User: The target is a DUF3263 domain-containing protein from Tessaracoccus: MVGNGANDWGQLSAHDAAVLDFEDSWDRTSSPKDQAIMERFGCSSAAYYQRLNLLLDDPAALSYKPVLVKRLLRLRSQRQVARGSELLR

The starting antibody Fv is: VH: QVQLVQSGAEVKKPGASVKVSCKASGYDITDSSVHWVRQAPGQGLEWIGKIFPGNDETHFNQKFEDRATLTVDRSTSTVYMELSSLRSEDTAVYYCAKSLLPGFEYWGQGTTVTVSS VL: DIQMTQSPSSLSASVGDRVTITCRTSGNIYRHLAWYQQKPGKAPKLLIYNADDLKDAVPSRFSGSGSGTDYTLTISSLQPEDFATYYCQHVTRYSSTFGGGTKVEIK

Here is the predicted structure of the unmutated complex.
């Protein structure tokens, strides 16, 4: 059940904002990202990246984190998809 | 280069169903949503719905929710829109479109569906 | 559901004129708005996304502005190739709604 989904249409849910915050602040030198994703969100890396890909099509995400989202959109558009994690880095 | 190629024109009788295909190339179809939009002769654009092929998440314009079905065949990179219980008012050009930025940058060529008795 | 009211429904202008098309919404759409150009027999072409971001290769005479419930598309110096119908679009993750369109005719 989604408790506090999009507050007002066109705005990010708290969960989606947290996903973007996590992606924006992630430091590859700390710990395995898969582990951090499970600890923070309670989901597999595959589920996380599918959610992130969907979120990149949400204009609220672009408004919230324009530099991050533009970078991720560029990476997605420039590569063949074989591995979800590589697509979104 | 991203390309969306749709199936050919359809002529249907009222009460029938139509299934329009949209084959994507130049990107992994699971990377972004595919939207469906129609335009009746001389009329504006009307959004039907979307599917995210990565997880099959769908959303519909309430007007079409009872009659429209969106599906994906990932092995052929093809999205399908099926509209049932057709009426003459459903005569339109049907487009598929891919979001890239928060807009629809890539559009299929359109599929004319004619519903006549 | 957000309703989109686009005005005017049509207009005529001369080459070189400044043209302004408006899109008003029934509620705040947080600048999640796109503008399209459509020529007869063709699919729409994206001009502007997120209210004021110009799509690559779109001429700089096109610009977008606005916030909240009021948005505009401006063509600073109308050219003969700008004869077309223009649509605004509210876009979210969950839905999309198009305005009714504005037909721009060159005098």
């Amino acid at each position: 059940m989604v408790g506090n989904g999009a507050n007002d249409w066109g705005q990010l849910s708290a969960h989606d904002a947290a996903v973007l915050d996590f992606e924006d602040s992630w430091d590859r030198t700390s710990s395995p990202k898969d582990q951090a994703i499970m600890e923070r969100f309670g989901c597999s890396s595959a589920a996380y990246y599918q959610r992130l890909n969907l979120l990149l099509d949400d204009p609220a995400a672009l408004s919230y984190k324009p530099v991050l989202v533009k970078r991720l959109l560029r990476l997605r558009s420039q590569r063949q998809v074989a591995r979800g994690s590589e697509l979104l880095r | 280069q991203v390309q969306l190629v749709q199936s050919g024109a359809e002529v249907k009788k009222p009460g029938a169903s139509v299934k329009v295909s949209c084959k994507a190339s130049g990107y992994d179809i699971t990377d972004s949503s595919v939207h469906w939009v129609r335009q009746a002769p001389g009329q504006g654009l009307e959004w039907i719905g979307k599917i995210f092929p990565g997880n099959d998440e769908t959303h519909f314009n309430q007007k079409f929710e009872d009659r429209a079905t969106l599906t994906v065949d990932r092995s052929t990179s093809t999205v399908y829109m099926e509209l049932s219980s057709l009426r003459s008012e459903d005569t339109a050009v049907y487009y598929c479109a891919k979001s890239l930025l928060p807009g629809f940058e890539y559009w299929g060529q359109g599929t004319t569906v004619t519903v006549s008795s | 559901d957000i309703q989109m009211t686009q005005s005017p429904s049509s207009l005529s202008a001369s080459v070189g004129d400044r043209v302004t098309i408006t899109c008003r919404t029934s509620g705040n759409i947080y600048r999640h708005l796109a503008w399209y150009q459509q020529k007869p027999g063709k699919a729409p072409k994206l001009l502007i996304y997120n209210a004021d971001d110009l799509k690559d290769a779109v001429p700089s005479r096109f610009s977008g502005s606005g916030s909240g419930t009021d948005y505009t598309l401006t063509i600073s110096s109308l050219q003969p190739e700008d004869f077309a119908t223009y649509y605004c679009q509210h876009v979210t993750r969950y839905s999309s709604t198009f305005g009714g369109g504005t037909k721009v005719e060159i005098k």

Where is the site?

Advisor: It spans helical target residues R51, N53, L54, D57, P59, L62, S63, K70, L73, R76 and Q80, plus loop residues W9, D58, G84 and L87. All structures and binding changes here are computed, with no measurement to confirm them. HC and LC mark the binder's heavy and light chains, each numbered sequentially; unprefixed residues are the target's.

User: What does HC D31→T/HC G54→L/LC R93→K do?

Advisor: This mutant is predicted to bind worse than the start, which remains the reference, the design that further mutations build on. Neither has a reliable pose, so contacts cannot explain the difference.

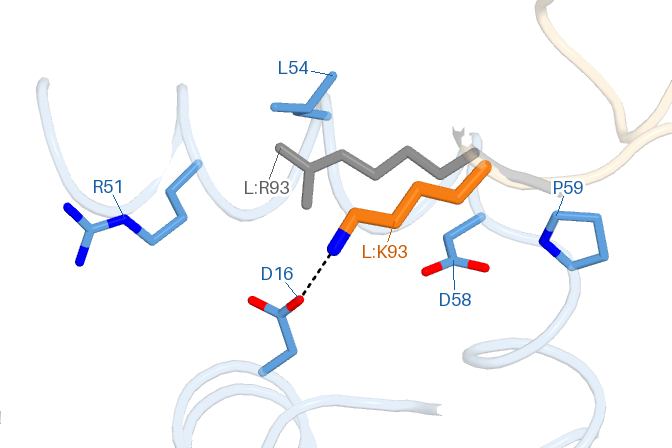
LC R93→K near D16, R51, L54 and D58, with the old side chain gray, the new one orange and target residues blue. Dashes in these pictures mark polar contacts in a single prediction; only those that persist from model to model count as bonds in the text.

User: And HC P102→A?

Advisor: It is predicted to bind far better and becomes the reference. A credible pose appears, with the CDR-H3 alanine resting against P59. Removing proline's ring may relieve crowding or a backbone constraint, while leaving a methyl group suited to that nonpolar surface.

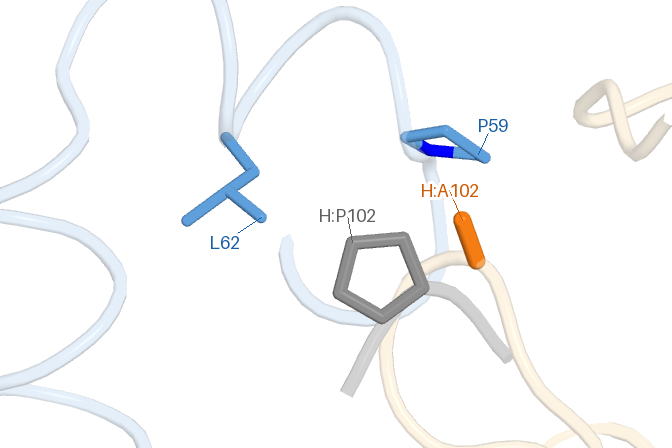
HC P102→A beside P59 and L62.

User: What about HC E57→D/HC A102→N?

Advisor: Predicted binding is far worse. In the reference, HC E57 only grazes L54, while HC A102 lies against P59; the mutant has no dependable pose. A larger, polar asparagine may fit poorly against P59, though its effect is not isolated.

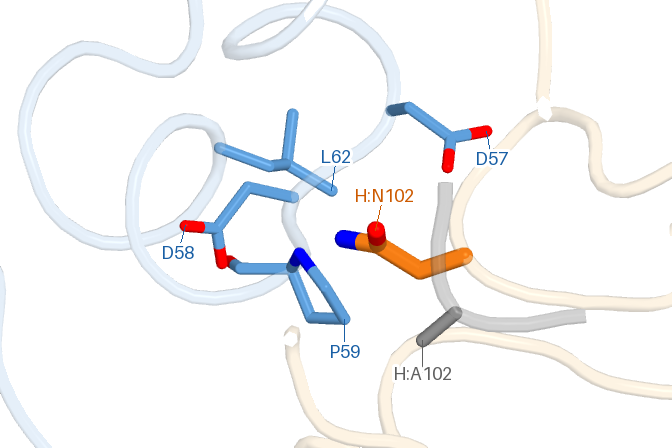
HC A102→N laid onto the reference pose, near D57, P59 and L62.

User: How does HC S99→G/LC Y94→K fare?

Advisor: It is predicted to bind far worse, and its placement becomes uncertain. Glycine lacks the hydroxyl with which HC S99 can hydrogen-bond to D57, and lysine replaces a CDR-L3 ring that lies against W9. Either loss could matter.

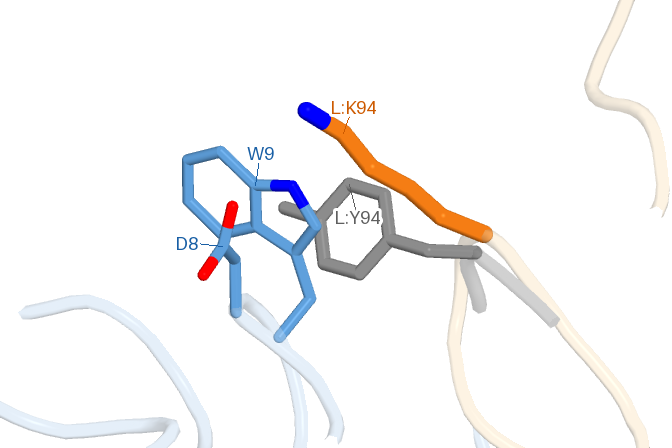
LC Y94→K beside D8 and W9.

User: What happens with HC F52→Y/LC Y30→K/LC R93→K?

Advisor: The prediction is far worse binding. HC Y52 keeps phenylalanine's L54 contact but leaves D57 for Q50, hydrogen-bonding to its backbone, and LC position 30 moves from G10 to W9. LC K93 forms a salt bridge with D58, whereas arginine pairs with D16 and touches L54.

The pose also shifts, breaking the HC D31 salt bridge to R76 and the links from HC K50 and HC S99 to D57. Those losses plausibly outweigh the new contacts.

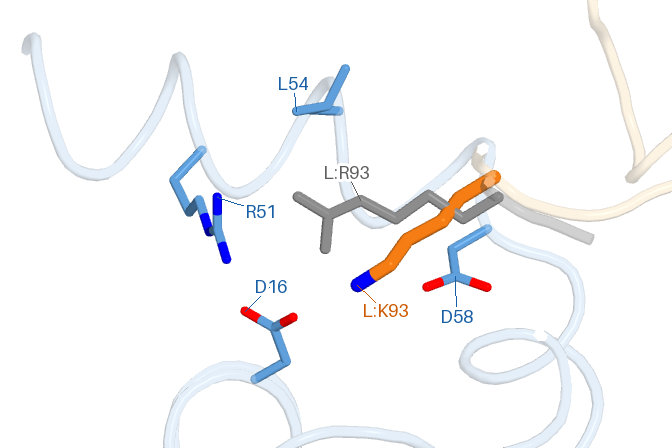
LC R93→K among D16, R51, L54 and D58.

User: And HC Y27→H/HC S33→L/LC Y30→W?

Advisor: This one is predicted to bind worse. In a shifted pose, HC H27 sits more fully against Q80, LC W30 meets N4 and W9 instead of G10, and HC L100 gains contact with R76 and S77. However, HC L33 merely touches D57 where serine hydrogen-bonds through both backbone and side chain, and HC D31 loses its N53 hydrogen bond and R76 salt bridge. Extra packing apparently fails to replace the polar contacts.

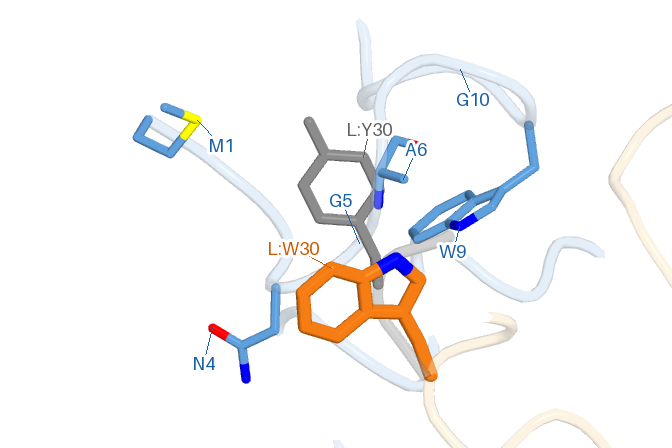
LC Y30→W near N4, W9 and G10.

User: What does HC Y27→T/HC S33→K/HC S99→T do?

Advisor: It is predicted to bind far worse. HC position 27 skims Q80 either way, but both serines' hydrogen bonds to D57 give way to glancing contact as the pose moves. Lysine could pair with aspartate and threonine keeps a hydroxyl, so D57 seems to demand precise geometry as well as compatible chemistry.

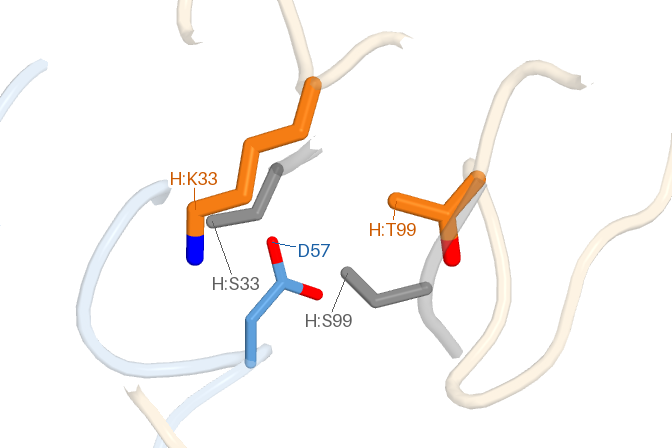
HC S33→K/HC S99→T around D57.

User: How about HC T30→L/HC K50→P/LC Y30→H?

Advisor: Far worse binding is predicted, without a trustworthy pose. In the reference, the HC T30 backbone hydrogen-bonds to N53, HC K50 forms a salt bridge with D57, and LC Y30 touches G10. Proline removes that charge and may distort the backbone, but any of the three could contribute.

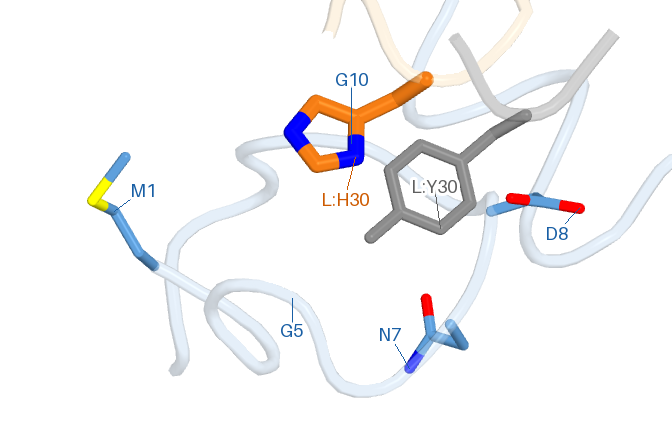
LC Y30→H near N7, D8 and G10.

User: And LC N28→L/LC R93→Y?

Advisor: The pair is predicted to bind far worse, and no clear pose emerges. LC N28 has no consistent target contact, whereas LC R93 pairs with D16 and lies against L54 and D58. Neutral tyrosine may suit those acidic neighbors less, even though it removes a positive charge near R51.

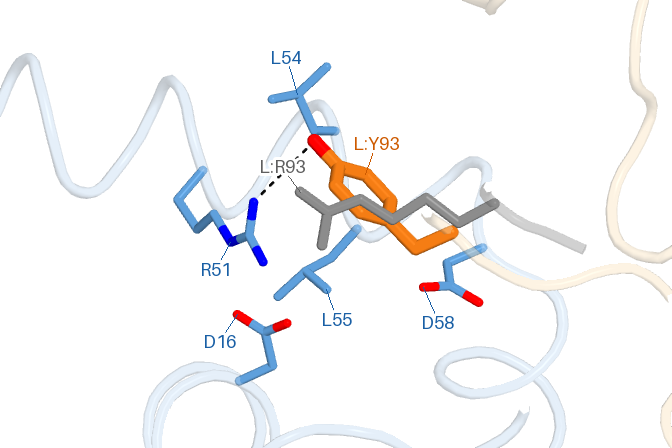
LC R93→Y among D16, R51, L54 and D58.

User: What about HC D28→Y alone?

Advisor: Predicted binding is worse. The aspartate hardly reaches Q80, and tyrosine gains packing against R79, but nearby HC D31 loses its R76 salt bridge and Q80 hydrogen bond. The bulky ring may unsettle CDR-H1, leaving that neighbor's charge poorly partnered.

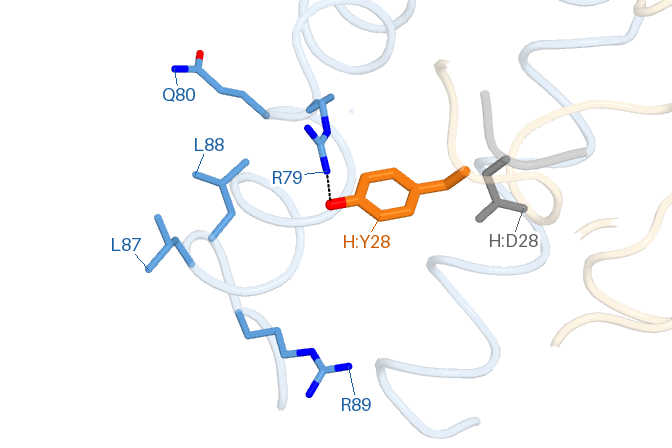
HC D28→Y near R79 and Q80.

User: How does HC F52→Y/LC Y30→K/LC H32→I fare?

Advisor: It is predicted to bind better, and all three mutations enter the reference. HC Y52 preserves the ring's packing against L54 and D57 and adds a hydrogen bond to the L54 backbone. LC I32 lies against P59 and S63, giving up histidine's A60 contact and S63 hydrogen bond. LC K30 leaves G10 and only brushes Q11 and S63, while LC R93 loses its D16 salt bridge and L54 contact.

The earlier mutant sharing the first two mutations carries LC R93→K instead and shifts its pose, so the accompanying mutation appears to matter greatly.

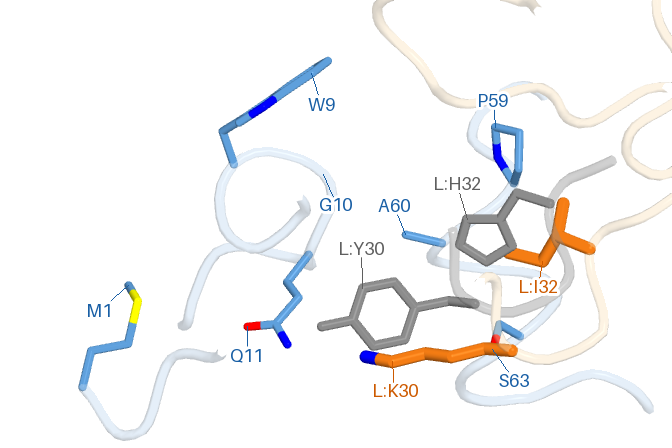
LC H32→I/LC Y30→K near G10, Q11, P59 and S63.

User: What does HC D28→Q/HC D31→H do?

Advisor: It is predicted to bind about as well, so the reference stays. HC Q28 remains peripheral, grazing Q80 and now R83. HC H31 keeps the R76 packing and Q80 hydrogen bond, but loses the salt bridge and hydrogen bonds to N53 and R76. This suggests that HC position 31 does not require a negative charge.

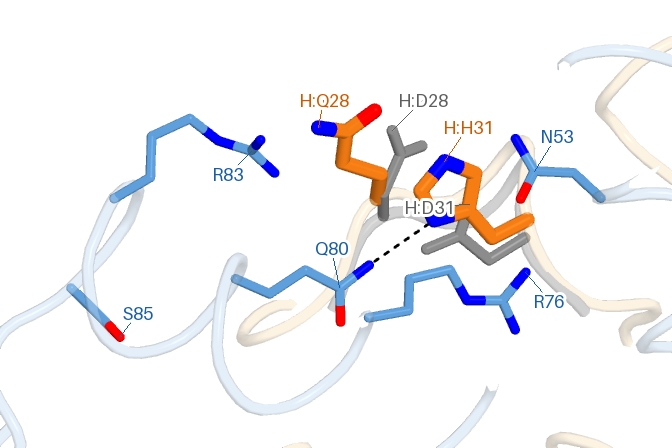
HC D31→H/HC D28→Q near N53, R76, Q80 and R83.

User: And HC L100→K/LC D53→Y/LC T92→I?

Advisor: This mutant is predicted to bind far worse and cannot be placed reliably. Lysine puts a charge where HC L100 meets hydrophobic L73, and tyrosine removes the LC D53 salt bridge to K70. Both are plausible costs; LC T92 has only marginal contact with W9 and P59.

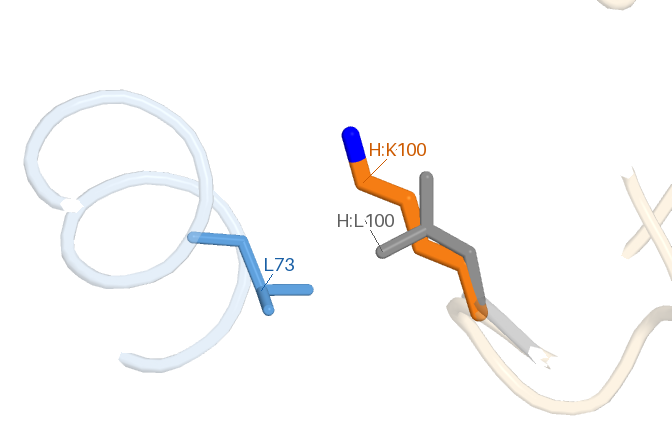
HC L100→K laid onto the reference pose beside L73.

User: What happens with HC D31→L/HC S99→N?

Advisor: Better binding is predicted, and both mutations carry forward. HC L31 gives up the R76 salt bridge and hydrogen bonds to N53 and Q80, but nestles against N53 and R76 and keeps its backbone hydrogen bond to R76. HC N99 hydrogen-bonds to D57 as serine does and also reaches that residue's backbone. Leucine may suit arginine's nonpolar stem, and the longer amide may hold D57 more fully; their contributions are not separated.

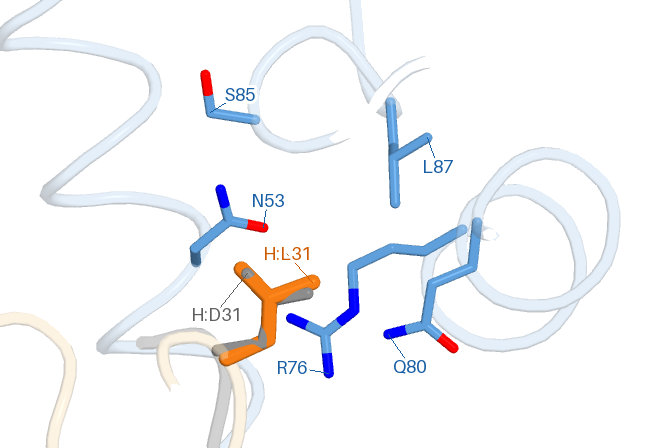
HC D31→L beside N53, R76 and Q80.

User: How about HC K50→L/LC V91→Y?

Advisor: It is predicted to bind far worse, with no settled pose. Leucine cannot reproduce the HC K50 salt bridge to D57, and tyrosine may be too large where LC V91 fits against P59.

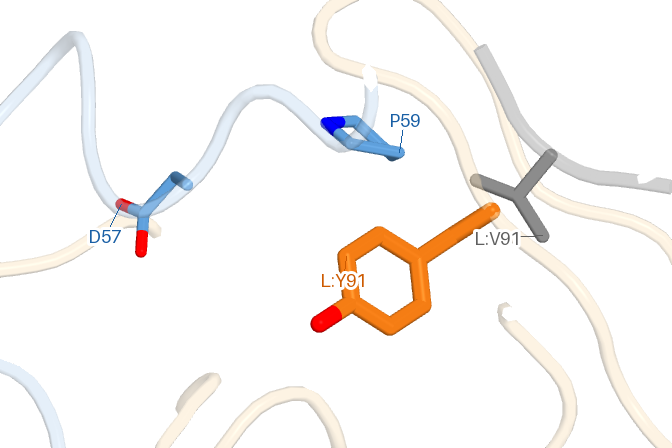
LC V91→Y beside D57 and P59.

User: And LC K30→M/LC D53→H/LC S95→G?

Advisor: Predicted binding is far worse, and the pose is uncertain. LC K30 scarcely touches S63 and LC S95 has no persistent contact, leaving the LC D53 salt bridge to K70 as the most evident loss. Glycine could also loosen CDR-L3.

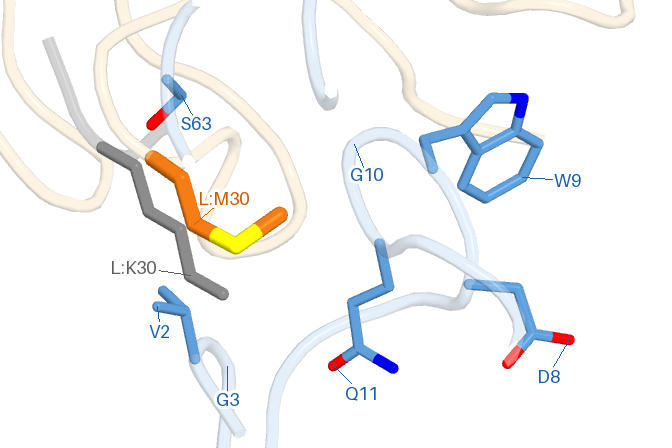
LC K30→M near W9, G10, Q11 and S63.

User: Which design comes out best overall?

Advisor: The one carrying HC D31→L/HC F52→Y/HC S99→N/HC P102→A/LC Y30→K/LC H32→I is predicted to bind far better than the start, with a confidently modelled interface. Its sequence is: VH: QVQLVQSGAEVKKPGASVKVSCKASGYDITLSSVHWVRQAPGQGLEWIGKIYPGNDETHFNQKFEDRATLTVDRSTSTVYMELSSLRSEDTAVYYCAKNLLAGFEYWGQGTTVTVSS VL: DIQMTQSPSSLSASVGDRVTITCRTSGNIKRILAWYQQKPGKAPKLLIYNADDLKDAVPSRFSGSGSGTDYTLTISSLQPEDFATYYCQHVTRYSSTFGGGTKVEIK

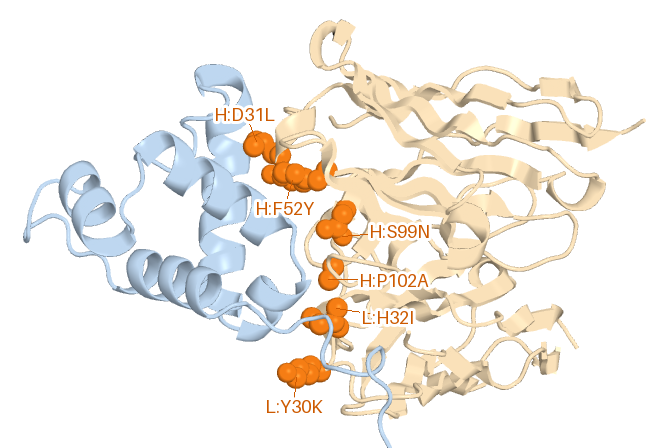
The final complex, with the target pale blue, the binder pale orange and side chains that differ from the start as orange spheres.

User: What does this target want from a binder?

Advisor: The predictions favor well-placed polar partners around D57: serine at HC 33, lysine at HC 50 and asparagine at HC 99, with the HC Y52 ring alongside, reaching L54. They favor compact nonpolar residues against P59, namely LC V91 and HC A102, the only gain traced to a single mutation.

Larger aliphatic side chains cover the neighboring helical surface: HC L100 and HC L101 at L73, LC I32 at L62 and S63, and HC L31 at N53 and R76. Acidic LC D53 complements K70, while LC T92 and LC R93 meet W9 and D58.

The predictions disfavor proline at HC 102 and tyrosine at HC 28. Less certainly, because those mutations come in combinations, they argue against bulk beside P59, charge against L73, and removing the polar partners of D57 or K70.